Engineer: The binder, a nanobody, covers a patch of helix, loop and strand on a nucleotidyltransferase domain protein from Lachnospiraceae.

The target sequence is MAKNKKDIEEKNSVPVTIKMLLDQYTEILRKIYGSHLKTVILYGSYARGDYKADSDIDIMILLDLSDIDIKQYRHELSEETFDFNMDHDLDIKPIAKSQQHFQNWVDVYPFYANVKREGVKLFDAV

The starting nanobody is QVQLQESGGGLVQAGGSLRVSCAASGRTSSILAMAWFRQAPGKEREFLAAMLRDGTPEYGDSVRGRFTISRDYAKNSVDLQLDGLRPEDTAVYYCAAEVDDDDDDYIDLEEYWGQGTQVTVSS

In silico complex, binder last:
């Protein structure tokens, strides 16, 4: 008998298997972006611990590129993310954004402020 | 697309005041926030103030109490009143907008910048 989805909403730590898969996904991102990859942040319900079985896995990717240049990678990111999601039965939703753009608005725009406040860094270049 | 045009810069003596304005055109209904920044020669760009779509103002620490952001609905502009100006306030003042694109299923925020307006404060 399936459990009620609301019972899963209670604040749970990220399952170990999901964390291991997100580390693998982060390595894919490092292959796509190389040295341009600066920060990978898990945010949303998985970062807060109130995810449900059908929740998206929300990922912010911060790059030392302009937003225009980032668009040149969109097909590769989309293909790799689609394949990874299908292989592992996940629903990762990445957003790739200029690090400088994020920093310009992080203290002002509520969405970015929430990512900063609740986010868990999966990768952080020195 | 959104276009931003600053106006109101100029030369003013220390202790004086100036009002800079940012008029937005194009797909202005997609604007989520408008903000003022400045950049002095040899310095990093500095956040001054922002106006969210709901009318909420935000201020940078360095200018709190001296600068006031407001919206002029008649001109469809976001203005920054610069009071108590000092020589160190000399900079190019830039307007910027954070914009949601047309894709309802995708959060893809874009920033747009004006050309900037020079403010020079003489001692």
């Amino acid at each position: 008998m399936a459990k009620n989805k609301k019972d899963i909403e209670e604040k749970n730590s990220v399952p170990v298997t999901i964390k291991m898969l997100l580390d693998q996904y982060t390595e894919i991102l490092r292959k796509i972006y190389g040295s341009h990859l600066k920060t990978v942040i898990l945010y949303g319900s998985y970062a807060r611990g109130d995810y449900k079985a059908d929740s998206d896995i929300d990922i912010m990717i911060l790059l030392d590129l302009s937003d225009i240049d980032i668009k040149q990678y969109r097909h590769e990111l989309s293909e790799e993310t689609f394949d990874f999601n299908m292989d592992h039965d996940l629903d990762i939703k990445p957003i790739a954004k200029s690090q400088q753009h994020f920093q310009n608005w992080v203290d002002v725009y509520p969405f970015y402020a929430n990512v900063k406040r609740e986010g868990v860094k999966l990768f952080d270049a020195v | 697309q959104v276009q931003l045009q600053e106006s109101g810069g100029g030369l003013v003596q220390a202790g004086g005041s100036l009002r800079v304005s940012c008029a937005a055109s194009g797909r202005t209904s997609s604007i989520l926030a408008m903000a003022w920044f400045r950049q002095a020669p040899g310095k990093e760009r500095e956040f001054l103030a922002a106006m969210l779509r709901d009318g909420t103002p935000e201020y940078g620490d360095s200018v709190r109490g001296r600068f006031t952001i407001s919206r002029d609905y008649a001109k469809n502009s976001v203005d920054l009143q610069l009071d108590g100006l000092r020589p160190e306030d000399t900079a190019v003042y830039y307007c910027a907008a954070e914009v949601d694109d047309d894709d309802d299923d995708y959060i893809d925020l874009e920033e747009y910048w004006g050309q900037g307006t020079q403010v020079t404060v003489s001692s």

Analyst: Every structure and binding effect here is computed, not measured. Numbering runs sequentially along each chain, with no antibody scheme. The target's W105 meets the binder's A35, A96 and E98, while target V108 lies against binder F47 and A50. Much of the remaining contact comes from CDR3.

Engineer: I'm worried I107F/E111Q might wreck binding. Should I be?

Analyst: Yes, binding is predicted to worsen. In CDR3, I107 rests on target I95 and F111, and E111 hydrogen-bonds to target N104 and W105. The variant has no reliable pose, and neither swap can be singled out.

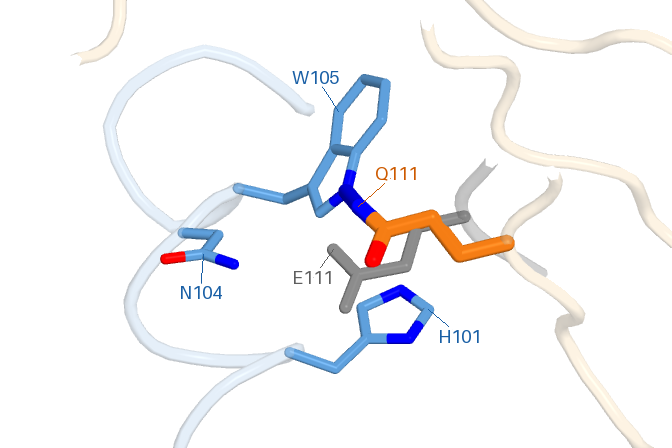
E111Q near target H101, N104 and W105, with the old side chain gray, the new one orange and target residues blue. Here and below, any dashes link polar atoms that lie close in one sampled model; the description keeps to bonds found in a majority of the models.

Engineer: Imagine only E110W differs from the starting design. How does affinity compare?

Analyst: Predicted affinity is far lower. This CDR3 glutamate forms a salt bridge with target K71. Tryptophan removes the charge and adds bulk, and either might explain why no convincing complex emerges.

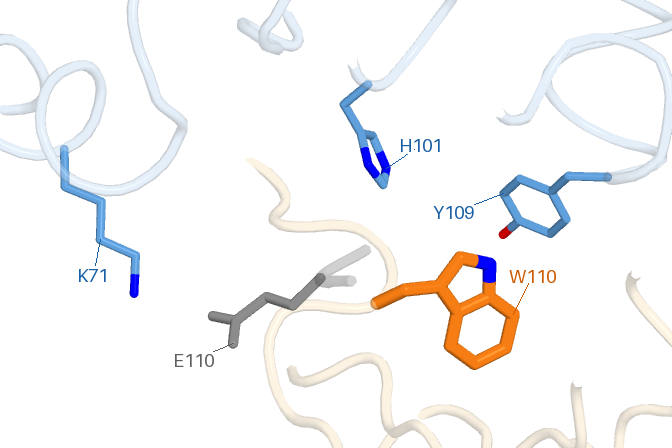
E110W with target K71, H101 and Y109.

Engineer: Can I order E58V/E98L without worrying about losing binding?

Analyst: Yes, predicted binding improves greatly, making this the baseline. In CDR3, L98 gives up glutamate's hydrogen bonds to target H101 and Y112 and nestles against target W105 and Y109. Binder E111 gains a hydrogen bond to target H101 and contact with W105. In CDR2, V58 grazes target D107, where E58 has no steady partner. Leucine plausibly suits the aromatic rings, and removing an acid near D107 may help too, but the credit can't be divided.

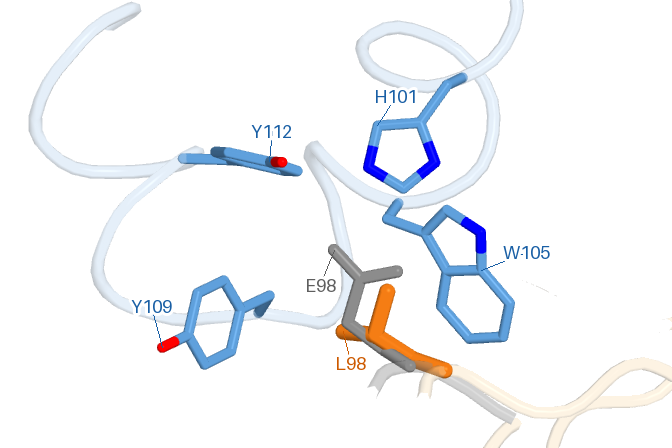
E98L among target H101, W105, Y109 and Y112.

Engineer: Should I fear for binding with I107E?

Analyst: No, the prediction is about unchanged, so the baseline stays. Glutamate loses isoleucine's contact with target F111 and only brushes I95, suggesting that this hydrophobic contact contributes little.

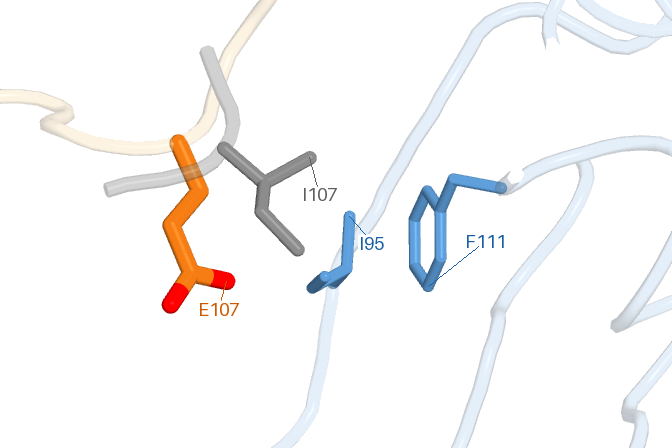
I107E beside target I95 and F111.

Engineer: Picture the baseline with A50S/L52I/A97S/I107V. Where does affinity land?

Analyst: Lower, by prediction. In CDR2, S50 still meets target V108, but I52 nearly loses leucine's contact with it. In CDR3, S97 still skims target W105 and V107 keeps both partners, while E111 no longer lies against W105. A looser fit around V108 and W105 is one possible cause.

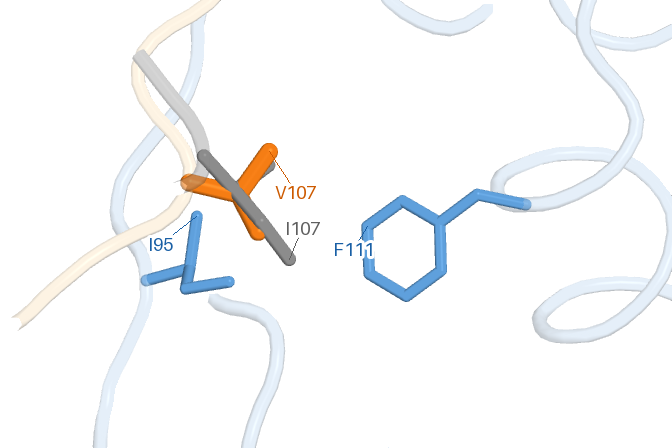
I107V beside target I95 and F111.

Engineer: Is L98M safe to order?

Analyst: No, binding is expected to drop. Methionine keeps leucine's contacts with target W105 and Y109 and even reaches H101, so the contacts don't explain the loss. Perhaps the branched, less flexible leucine fits the rings better.

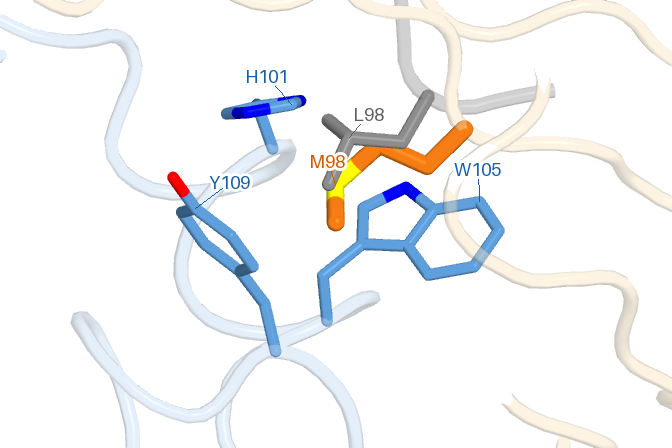
L98M with target H101, W105 and Y109.

Engineer: Might L109V damage binding?

Analyst: No, it should enhance the modelled binding, and it becomes the baseline. Both residues at this CDR3 position make a backbone hydrogen bond to target K97 and lean on target Y109. With the partners unchanged, I can only guess that the smaller valine fits more easily or favors an extended backbone.

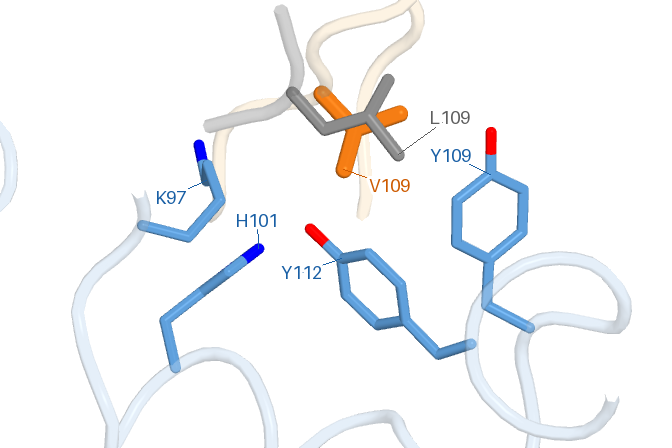
L109V with target K97, H101, Y109 and Y112.

Engineer: Suppose I add L52I/V109H. How does affinity compare?

Analyst: It is predicted to be far lower. I52 again pulls back from target V108. H109 keeps valine's contacts and adds a hydrogen bond to target Y109, yet that doesn't rescue the design. Weaker packing or a bulky polar ring in a tight spot could be responsible.

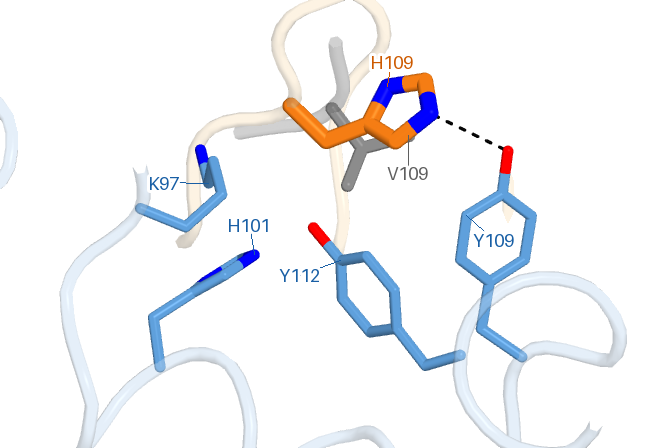
V109H with target K97, H101, Y109 and Y112.

Engineer: Can I order Y106P without losing binding?

Analyst: Yes, predicted binding holds steady, and the baseline stays. Neither tyrosine nor proline at this CDR3 position touches the target consistently, which may be why the swap is tolerated.

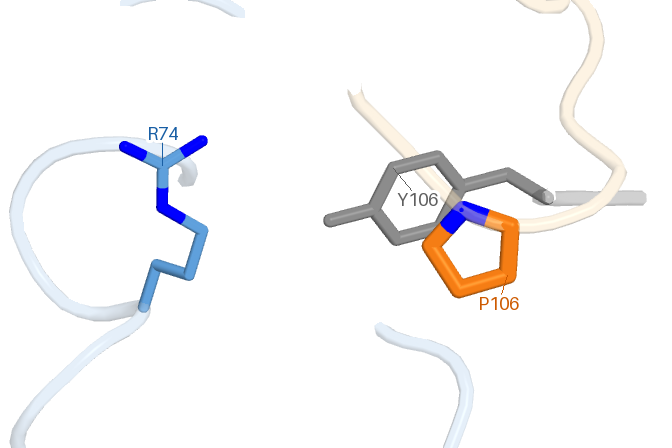
Y106P with target R74.

Engineer: I'm uneasy about L32M/A96Y/V109M/E111Q. Should I be?

Analyst: Yes, predicted binding falls sharply, and the binder can't be placed with confidence. In the baseline, CDR1's L32 and CDR3's V109 touch target Y109, A96 sits against target W105, and E111 hydrogen-bonds to target H101, N104 and W105. Tyrosine may crowd W105, though any of these swaps could contribute.

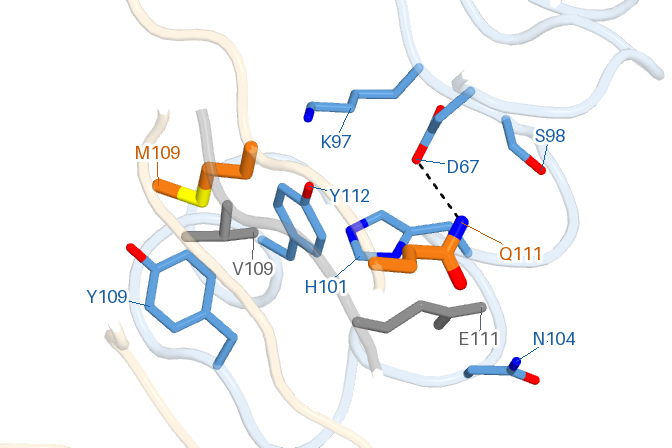
E111Q and V109M near target K97, H101, N104 and Y109.

Engineer: What would A35L/A96E/I107L/D108T do to affinity?

Analyst: The computed affinity is far lower, with no trustworthy pose. A35 in CDR1 and A96 both lie against target W105, so larger residues, one charged, may leave its ring no room. That remains an inference, since I107's contacts with target I95 and F111 and D108's slight touch on target K97 are also at stake.

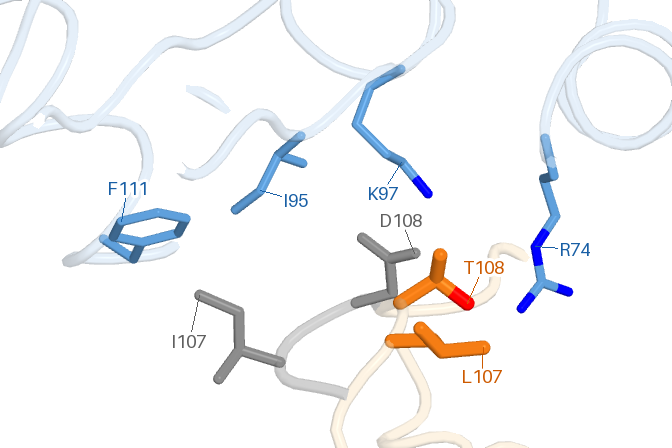
I107L and D108T laid onto the baseline's pose, near target R74, I95, K97 and F111.

Engineer: Could I order I107G and keep binding?

Analyst: Yes, it is expected to stay about level, so the baseline stands. Glycine makes no lasting target contact. As with glutamate, giving up isoleucine's hold on target I95 and F111 seems to cost little.

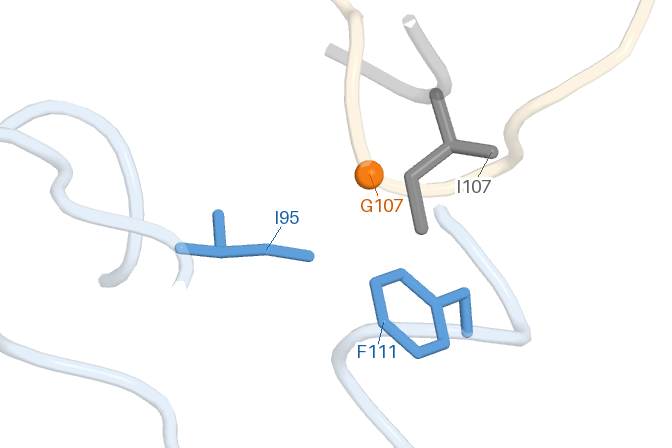
I107G beside target I95 and F111.

Engineer: Is A33F/A97V a threat to binding?

Analyst: Yes, the prediction worsens. In CDR1, A33 only grazes target W105 and V108, whereas F33 presses on V108 and Y109. V97 still just skims W105. Framework W113 gains contact with target N104, but L32 loses target Y109 and E111 loses its bond to N104. The new ring may displace useful contacts, though the swaps aren't separated.

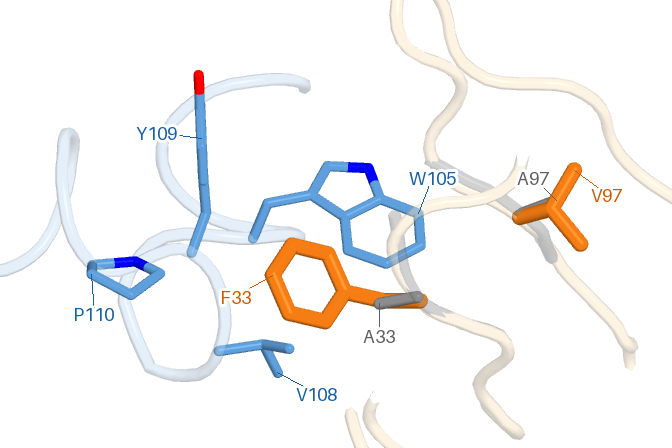
A33F and A97V with target W105, V108, Y109 and P110.

Engineer: Imagine E111N alone. How does that compare?

Analyst: Its predicted affinity is lower. The shorter, neutral asparagine keeps the hydrogen bonds and packing with target H101 and W105 but loses the bond to N104. That loss might matter here, or the amide may simply fit less well.

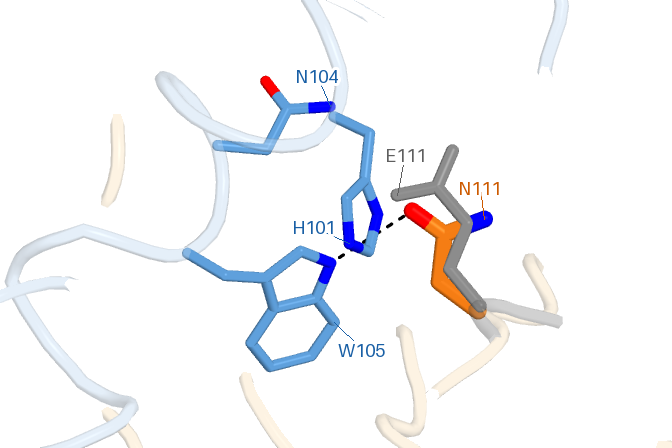
E111N with target H101, N104 and W105.

Engineer: Can I order D101L/Y106P/I107G/E111S without risking binding?

Analyst: Yes, binding is predicted to improve, and this becomes the baseline. All four swaps lie in CDR3. P106 now touches target F111 and makes a backbone hydrogen bond to target Y109, while G107 trades isoleucine's packing for a backbone bond to target K97. Neither swap does this alone, so together they may reshape the loop. S111 bonds to target H101 and W105 without glutamate's packing or its N104 bond, which therefore looks dispensable here. Binder position 101 stays off the target. No single swap earns the credit.

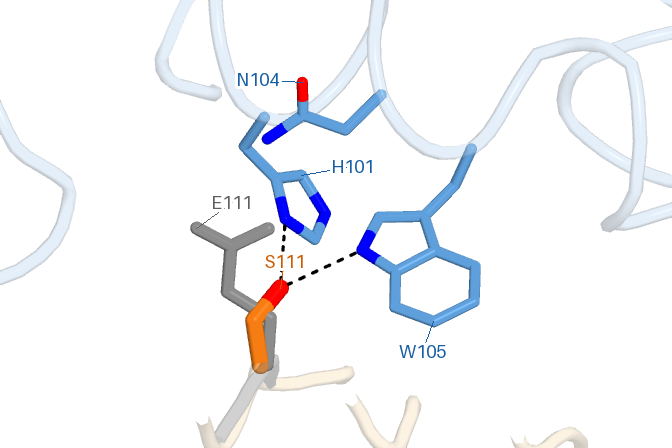
E111S with target H101, N104 and W105.

Engineer: Should R53K worry me?

Analyst: No, it seems to leave modelled binding alone, and the baseline is unchanged. This CDR2 swap keeps the positive charge, and neither residue has a steady target partner.

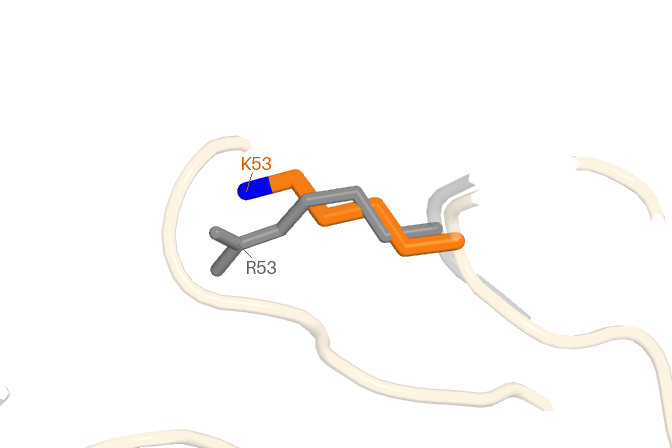
R53K, with no target residue close enough to draw.

Engineer: Take the baseline with L52H/L98H/P106A/G107P. How does affinity compare?

Analyst: It is predicted to be far lower, and no dependable pose appears. Polar histidines replace the leucines that meet target V108, W105 and Y109. A106 removes the proline touching target F111, and P107 restricts the backbone where glycine bonds to target K97. Any of these could hurt.

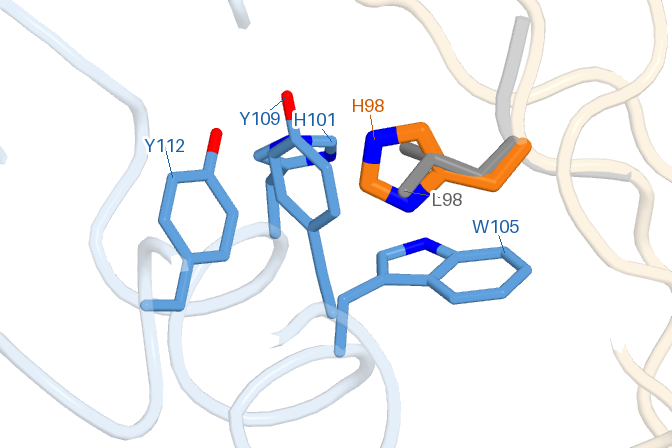
L98H among target H101, W105, Y109 and Y112.

Engineer: Which design comes out best overall?

Analyst: The one carrying E58V/E98L/D101L/Y106P/I107G/L109V/E111S. Its predicted binding is far better than the starting design's, and its interface is modelled confidently.

Its sequence is QVQLQESGGGLVQAGGSLRVSCAASGRTSSILAMAWFRQAPGKEREFLAAMLRDGTPVYGDSVRGRFTISRDYAKNSVDLQLDGLRPEDTAVYYCAALVDLDDDDPGDVESYWGQGTQVTVSS

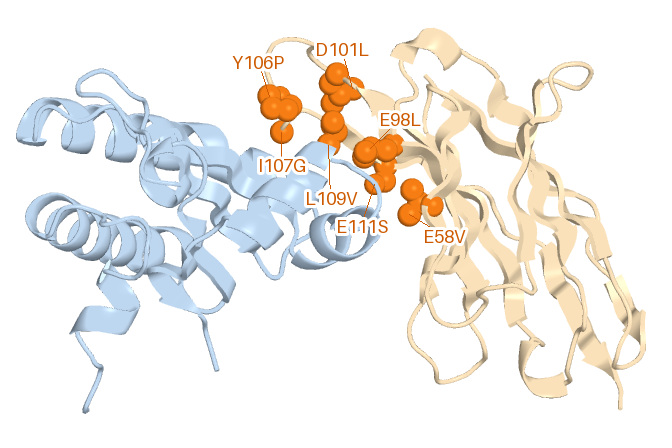
The final complex, with the target pale blue, the binder pale orange and side chains that differ from the start as orange spheres.

Engineer: So what does this target want from a binder?

Analyst: The predictions favor close hydrophobic cover for the target's W105, V108 and Y109. On the binder, that means small alanines at 35 and 96 against W105, with F47, A50 and L52 around V108. Leucine at 98 spans W105 and Y109, and L32 and a compact valine at 109 also meet Y109. Framework F37 and W113 cover target N104.

They also favor backbone hydrogen bonds from CDR3: P106 to target Y109, and G107 and V109 to target K97. Binder position 111 needs a polar partner for target H101 and W105, with serine serving in the best design. A large hydrophobic side chain at 107 appears unnecessary.

The single swaps to avoid are tryptophan at 110, methionine at 98 and asparagine at 111. Bulk at 33, 35 or 96, isoleucine at 52 and histidine at 52, 98 or 109 also look unfavorable, though that evidence comes only from combined swaps.